The target is the pyridoxamine 5'-phosphate oxidase putative domain-containing protein from Mycobacteriales.

Target sequence: MSVVVAAEDLARTLAGYDIAYLITVGGDARPHAVQVRPRLEADRIVLASAGSRTRRNAAERGTVTLLWPPAAAAGYTLLVDGTATVTDGGIEIAITHAVLHRAADQPVIPTGDDCGSDCRPVSSATGRDR

Starting minibinder sequence: HRLYSLREFFQYATAFMVAASLQDFRERPGMTAAEVRDQIAPFLHRAAERAEELGLERFTERQMRRIFRDVARELGLSGDLDRILDLVFNHDS

Structure prediction before any mutation:
């Protein structure tokens, strides 16, 4: 389940999260991920420092994503996509999309209609969604 | 004997998925950062469900290795998962 996070809500949403992972893919098409502690400043995410591989990847391909893992088993994963600009020692990310992705609220009961991981809008629940 | 917190569990889970994805992507270059992210998020979701089903809030390395391996196989990841687990835990992460 994914819920879009509006730009005006992102600061409040981020207050519940701590450590993120920045995922970059450079010209060699090989992904790299590093643990980061990003800060939201106005409409940008700022990393004051970043390693050389991360900065090189971001310079070669500016489309990056940030992932904040859940803090609890039933919590949401926060996903932020953006366009990176390499700065002096760090990276600034212009946010293009933000969503909350949630683990299931209950054990997976064979729904039978799951055609992968992304295809089932709820069409049958009455007092509960699945 | 070391016990890991839930926060550390997710750190190691993400490190494992990044490494597993990098091994897989060497054989299939051309993925975007978003596509890599889309492999990681379902894994974190399933790993969290397994931890919750087992009632775990603190983890041994062996418990985490088993959860990560089981979830990776459940999600169809292949390759040398034990080598990747060794890299993640032996890297003094």
């Amino acid at each position: 389940m994914s819920v879009v996070v509006a730009a005006e809500d992102l600061a409040r949403t981020l207050a519940g999260y701590d450590i993120a992972y920045l995922i970059t893919v450079g010209g060699d098409a090989r992904p790299h991920a590093v643990q980061v502690r990003p800060r939201l400043e106005a409409d940008r995410i700022v990393l004051a420092s970043a390693g050389s591989r991360t900065r090189r990847n971001a310079a070669e391909r500016g489309t990056v994503t940030l992932l904040w893992p859940p803090a609890a088993a039933a919590g949401y994963t926060l996903l932020v996509d953006g366009t990176a600009t390499v700065t002096d020692g760090g990276i600034e990310i212009a946010i293009t999309h933000a969503v909350l992705h949630r683990a299931a609220d209950q054990p997976v009961i064979p729904t039978g209609d799951d055609c992968g991981s992304d295809c089932r809008p709820v069409s049958s629940a009455t007092g509960r969604d699945r | 004997h070391r016990l890991y917190s839930l926060r550390e569990f997710f750190q190691y889970a993400t490190a494992f998925m990044v490494a597993a994805s990098l091994q897989d992507f060497r054989e299939r270059p051309g993925m975007t950062a978003a596509e890599v992210r889309d492999q990681i998020a379902p894994f974190l979701h399933r790993a969290a469900e397994r931890a919750e089903e087992l009632g775990l809030e603190r983890f041994t390395e062996r418990q985490m290795r088993r959860i990560f391996r089981d979830v990776a196989r459940e999600l169809g990841l292949s390759g040398d998962l034990d080598r990747i687990l060794d890299l993640v835990f032996n890297h003094d992460s």

All structures and binding effects described here are computed predictions, and none has been measured.

The first design changes the binder's M to G at position 31, in a loop, together with A to L at position 41 and E to R at position 53, both in helix 2. Predicted binding is improved. A41 only grazes target H101, whereas the larger leucine packs against target T77, L79 and H101. Position 31 keeps its faint contacts, position 53 has no steady partner, and binder E52 leaves target A73. Added hydrophobic packing by L41 is the likeliest explanation, though it is not tested alone. All three substitutions enter the parent sequence, on which the next design is built.

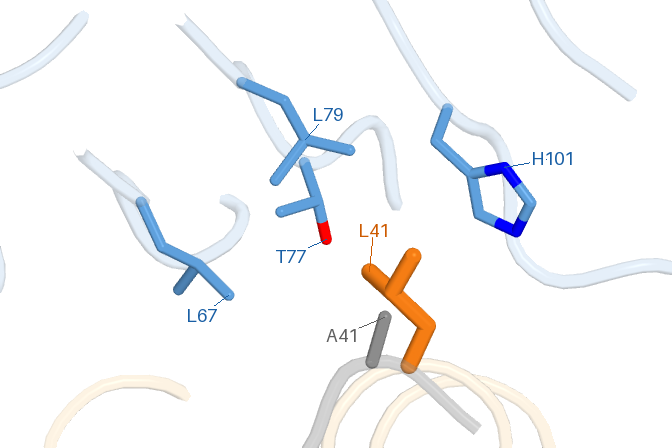
A to L at position 41, with the old side chain in gray, the new one in orange, and target L67, T77, L79 and H101 in blue. Here and below, any dashes link polar atoms that lie close in one sampled model; the description keeps to bonds found in a majority of the models.

Substituting R to K at position 37, in helix 2, gives a design that ranks far lower than the parent sequence. Both side chains lie against target T65 and L79 and form a salt bridge with target D81, so the contacts do not explain the loss. Arginine's flat guanidinium group may fit this site in a way that lysine's amine cannot. R37 stays.

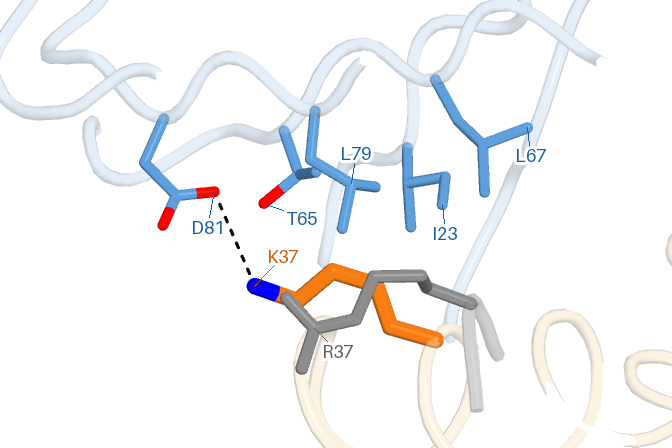
R to K at position 37, beside target T65, L79 and D81.

The next design combines F to Y at position 10, in helix 1, with R to Y at position 37. It is predicted to bind far worse and is set aside. In the parent sequence, F10 rests on target P70 and R37 pairs with target D81, but the variant cannot be placed reliably on the target. Losing the arginine could be enough to account for this, so the effect of Y10 remains unknown.

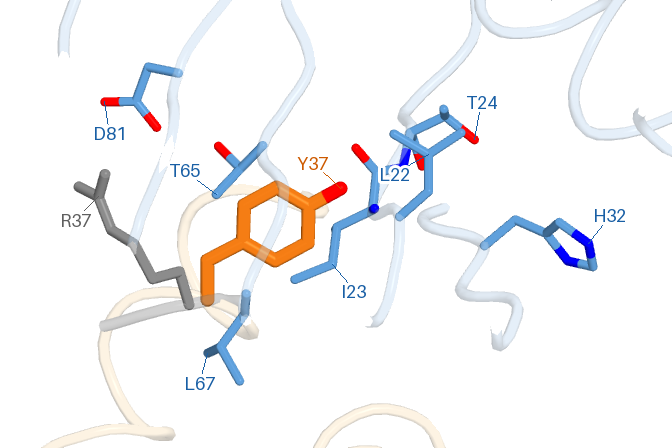
R to Y at position 37, overlaid on the parent's pose near target I23, T65, L67 and D81.

With D to Q at position 70, in helix 3, predicted binding is essentially unchanged. Neither residue makes a lasting contact with the target, which probably explains why removing the charge matters so little. The parent sequence keeps D70.

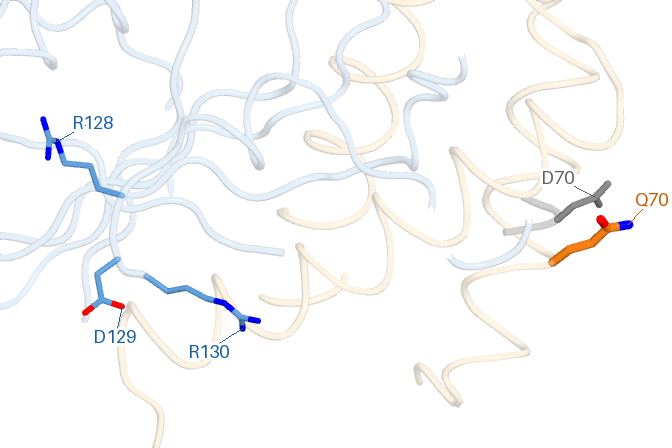
D to Q at position 70, shown with target R128, D129 and R130.

Pairing T to W at position 14, in helix 1, with L to F at position 44, in helix 2, is predicted to be harmful. T14 sits against target Y21 and P69, while tryptophan keeps Y21 and exchanges P69 for target I23, A33 and L67. F44 also reaches L67, where leucine made only glancing contacts with the target. The binder shifts, suggesting that the added bulk cannot fit in the original pose. More contact need not mean a better fit, and neither substitution is kept.

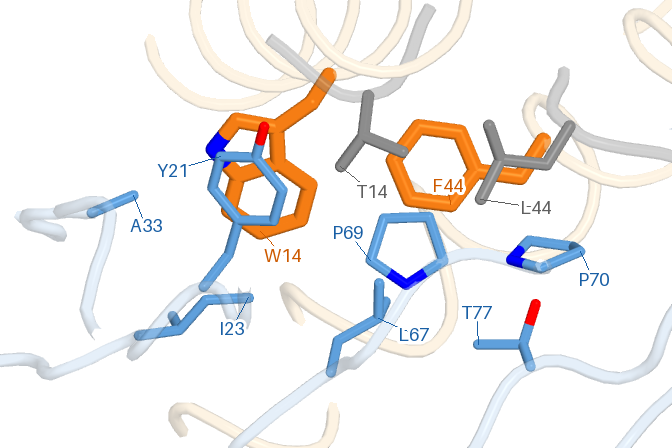
T to W at position 14 and L to F at position 44, among target Y21, I23, A33, L67 and P69.

When the substitution is F to K at position 10, predicted binding is sharply reduced. Phenylalanine packs against target P70, whereas the lysine variant has no dependable bound arrangement. Aromatic rings pair well with proline, and a charged group is probably ill suited to this target loop of prolines and alanines. F10 is retained.

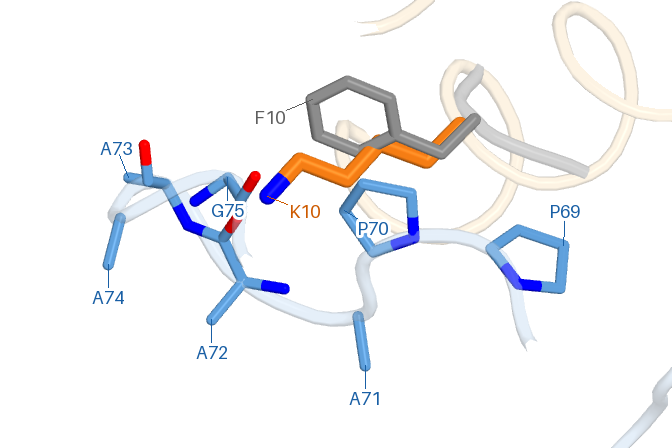
F to K at position 10, overlaid on the parent's pose beside target P69 through G75.

A design with L to Q at position 6, in helix 1, ranks higher. Leucine lies against target A72 and A73. Glutamine maintains the A72 contact and forms a hydrogen bond to the backbone of A73. Nearby, binder R7 gains a backbone hydrogen bond with target A71, and binder F10 settles against A72 and A73. Even a loop with nonpolar side chains offers polar backbone groups, and engaging them appears to seat the helix better. Q6 joins the parent sequence.

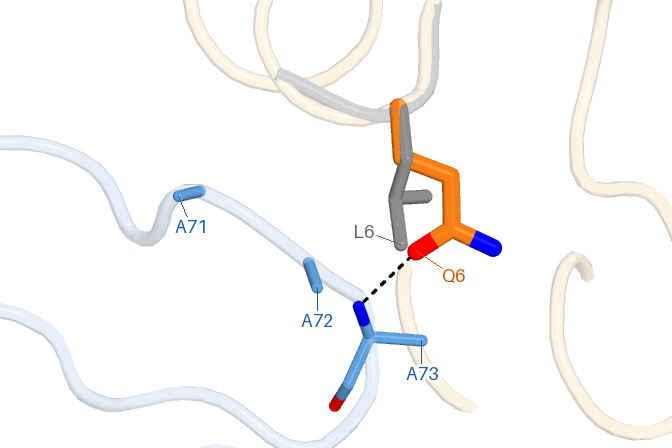
L to Q at position 6, with the earlier binder overlaid on the new pose beside target A71, A72 and A73.

Changing P to G at position 29, in the loop after helix 1, is predicted to be helpful. Proline brushes target D28 and A29, and glycine brushes only A29, so direct contact explains little. Binder R26, however, now packs against target R30. Glycine's freer backbone may let the loop and the adjoining helix end adjust to the target. G29 is carried forward.

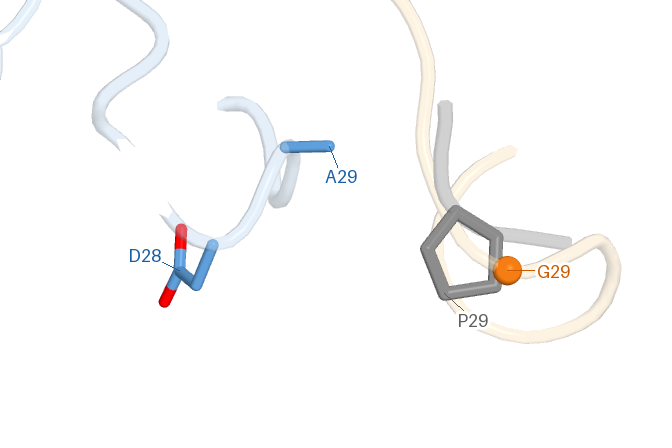
P to G at position 29, near target D28 and A29.

In the same loop, G to V at position 30 leaves predicted binding about the same. Glycine has little contact with the target, while valine packs against target V25 and P31 and makes a backbone hydrogen bond with target A29. Meanwhile, binder G31 loses its own backbone bond to A29, and binder R26 no longer packs against target R30. The gains and losses seem to cancel, and G30 stays.

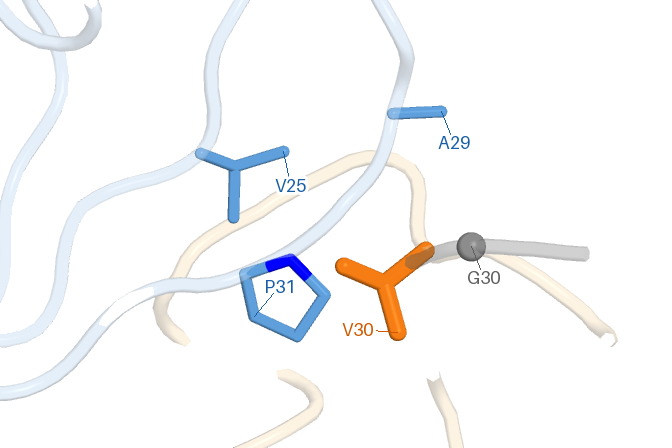
G to V at position 30, with target V25, A29 and P31.

Helix 1 next receives R to V at position 7, V to I at position 18 and L to T at position 22. The modelled interface deteriorates. V7 still touches target A71 but lacks the backbone hydrogen bond, and I18 meets target Y21 as valine did. L22 spans target P31, H32 and A33, whereas the smaller threonine reaches only P31. The losses at positions 7 and 22 are both plausible causes, and the parent sequence stands.

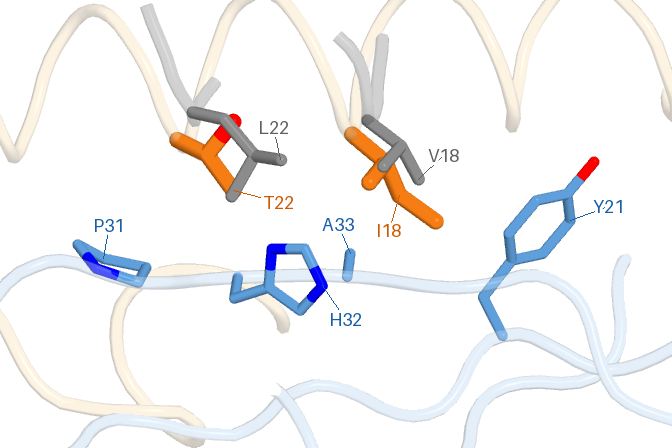
L to T at position 22 and V to I at position 18, beside target Y21, P31, H32 and A33.

Another design carries V to M at position 18, L to F at position 44 and, also in helix 2, E to K at position 49. It ranks about level with the parent sequence. M18 adds target I23 and A33 to the Y21 contact. In place of marginal contacts, F44 packs against target L67, P69 and P70, and K49 forms a salt bridge with target D105. These gains may be offset elsewhere, since binder I40 leaves L67 and binder R7 and H45 lose their hydrogen bonds to the target backbone. None of the substitutions is adopted.

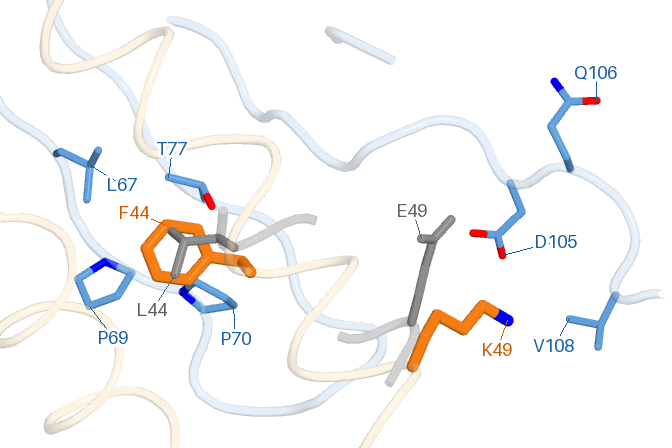
L to F at position 44 and E to K at position 49, with target L67, P69, P70 and D105.

Together, Q to R at position 6, A to R at position 48 in helix 2, and E to Q at position 49 are predicted to be harmless but bring no gain. R6 gives up glutamine's hold on target A72 and A73, and binder R7 and F10 also lose contacts with that loop. A48 packs against target A73, A103 and A104, while R48 bonds to the A103 backbone and pairs with target D105, although it lies close to the like charge of target R102. Position 49 remains peripheral. Gains on helix 2 may balance losses on helix 1, and the parent sequence is kept.

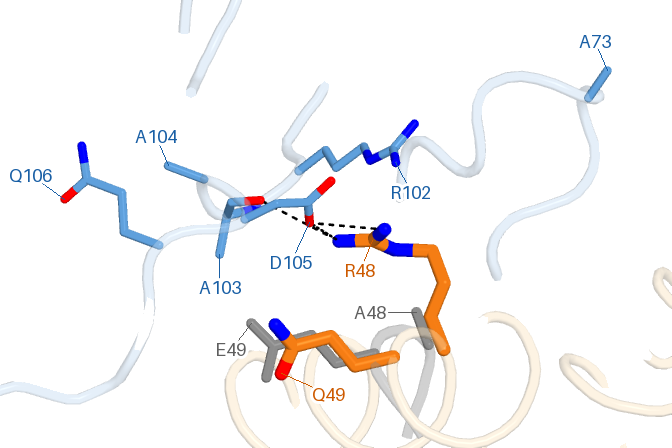
A to R at position 48 and E to Q at position 49, near target A73 and R102 through Q106.

With L to D at position 22 and R to S at position 26, both in helix 1, the design ranks far lower. Aspartate loses leucine's packing across target P31, H32 and A33. Serine replaces the like-charge approach to target R30 with a hydrogen bond, which looks favorable in itself. Binder A33 and R37 also lose contact with target V64 and T65, respectively. Exchanging hydrophobic L22 for a charged residue is the more likely cause, but the substitutions are not separated. Both are dropped.

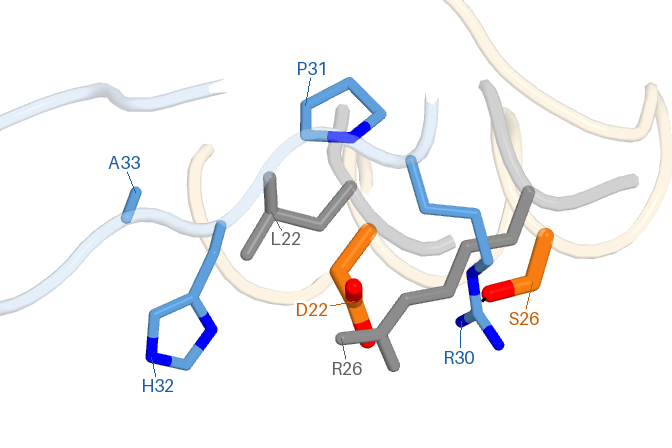
R to S at position 26 and L to D at position 22, beside target R30, P31, H32 and A33.

A design combining R to W at position 7, in helix 1, with A to V at position 51, in helix 2, is predicted to bind better. Tryptophan preserves both the packing and the backbone hydrogen bond with target A71. Valine reaches target A73, where alanine had no steady contact. Each brings nonpolar surface to the alanine-rich loop, so either or both may be responsible. W7 and V51 enter the parent sequence.

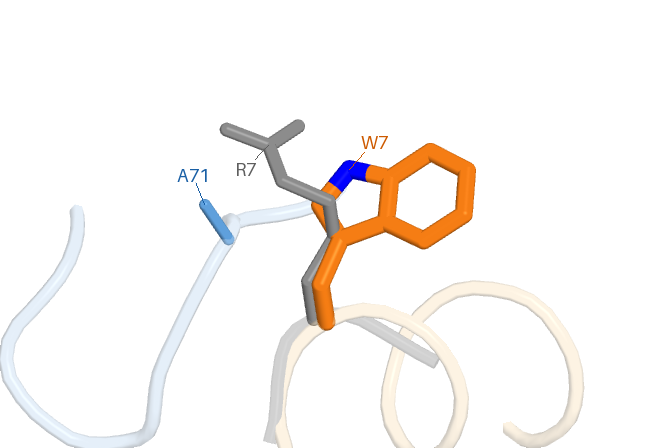
R to W at position 7, next to target A71.

After V to I at position 51, predicted binding is about unchanged. Both residues rest on target A73, so the extra carbon appears to add little. Binder E49 gains a hydrogen bond to the backbone of target D105 but also approaches its negative charge. V51 remains.

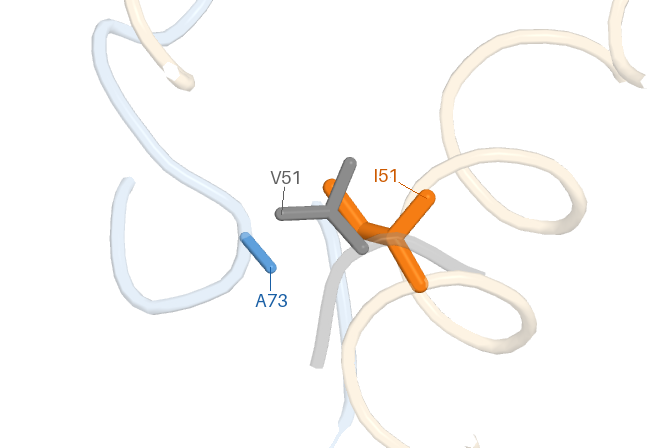
V to I at position 51, next to target A73.

Substituting F to D at position 10 reduces predicted binding. Phenylalanine covers target P70, A72 and A73, while aspartate retains only P70. Binder Q6 and W7 also lose their hydrogen bonds to this loop. As with lysine, a charged side chain seems a poor replacement for the ring, which may help hold its neighbors in place. The parent sequence keeps F10.

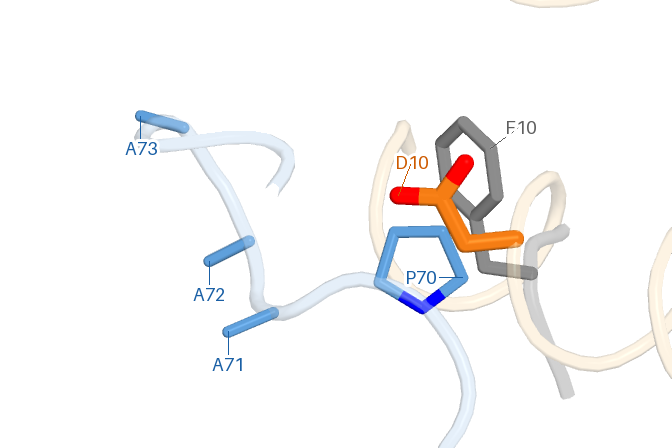
F to D at position 10, with target P70, A71, A72 and A73.

The combination of T to R at position 14 and G to M at position 31 is predicted to be very harmful and is not kept. In the parent sequence, T14 fits against target Y21 and P69, and the G31 backbone bonds with target A29. The variant has no reliable pose to compare. Because the starting design forms a modelled interface with M31, suspicion falls mainly on the long, charged R14, though its effect is not isolated.

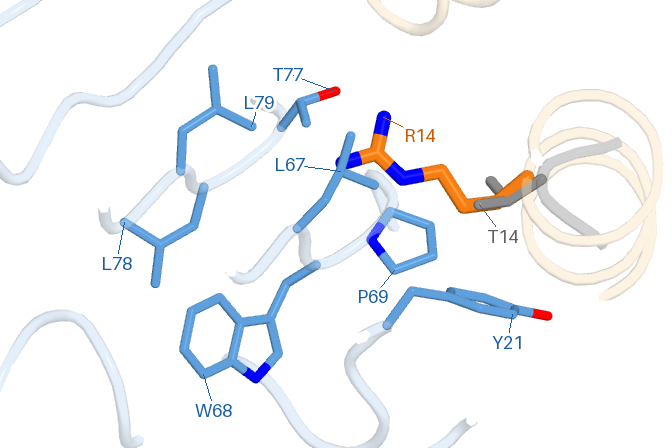
T to R at position 14, overlaid on the parent's pose near target Y21, L67, P69 and T77.

Made alone, Q to R at position 6 ranks lower than the parent sequence. Arginine merely skims target A71, giving up glutamine's packing against target A72 and its hydrogen bond to target A73. Binder W7 loses its backbone bond as well. This suggests that the accompanying substitutions masked a cost of R6 in the earlier combination, although the parent sequence has since changed. Q6 stays.

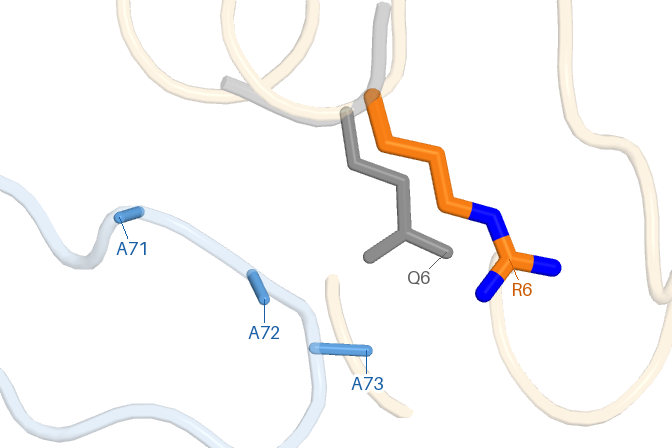
Q to R at position 6, beside target A71, A72 and A73.

The best design overall is the one that introduces W7 and V51 while inheriting Q6, G29, G31, L41 and R53. It ranks far higher than the starting sequence, and its interface is predicted with confidence.

Final sequence: HRLYSQWEFFQYATAFMVAASLQDFRERGGGTAAEVRDQILPFLHRAAERVERLGLERFTERQMRRIFRDVARELGLSGDLDRILDLVFNHDS

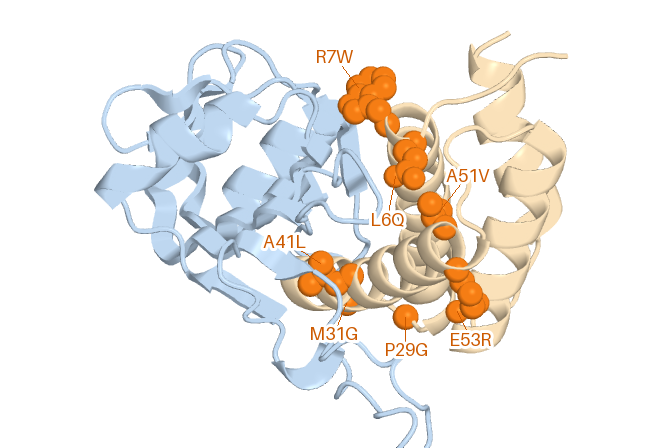
The final complex, with the target in pale blue, the binder in pale orange, and side chains that differ from the start as orange spheres.

The predictions favor a binder that holds the target's P70 to A73 loop through nonpolar packing and hydrogen bonds to its backbone. This calls for phenylalanine at binder position 10 and glutamine at 6, with W7 and V51 supported as a pair. Over the target's strands, they favor arginine specifically at position 37, opposite target D81. Evidence from combined substitutions also points to leucines at 22 and 41 and a small residue such as threonine at 14. In the binder's connecting loop, glycine is preferred to proline at 29, and G31 supplies a backbone hydrogen bond.

The changes to avoid are charge at position 10, arginine at 6 and replacement of R37, even by lysine. Short polar residues at 22 and bulky ones at 14 are probably unfavorable too. Across these designs, added contacts tend to improve predicted binding only when the existing hydrogen bonds to the target backbone survive.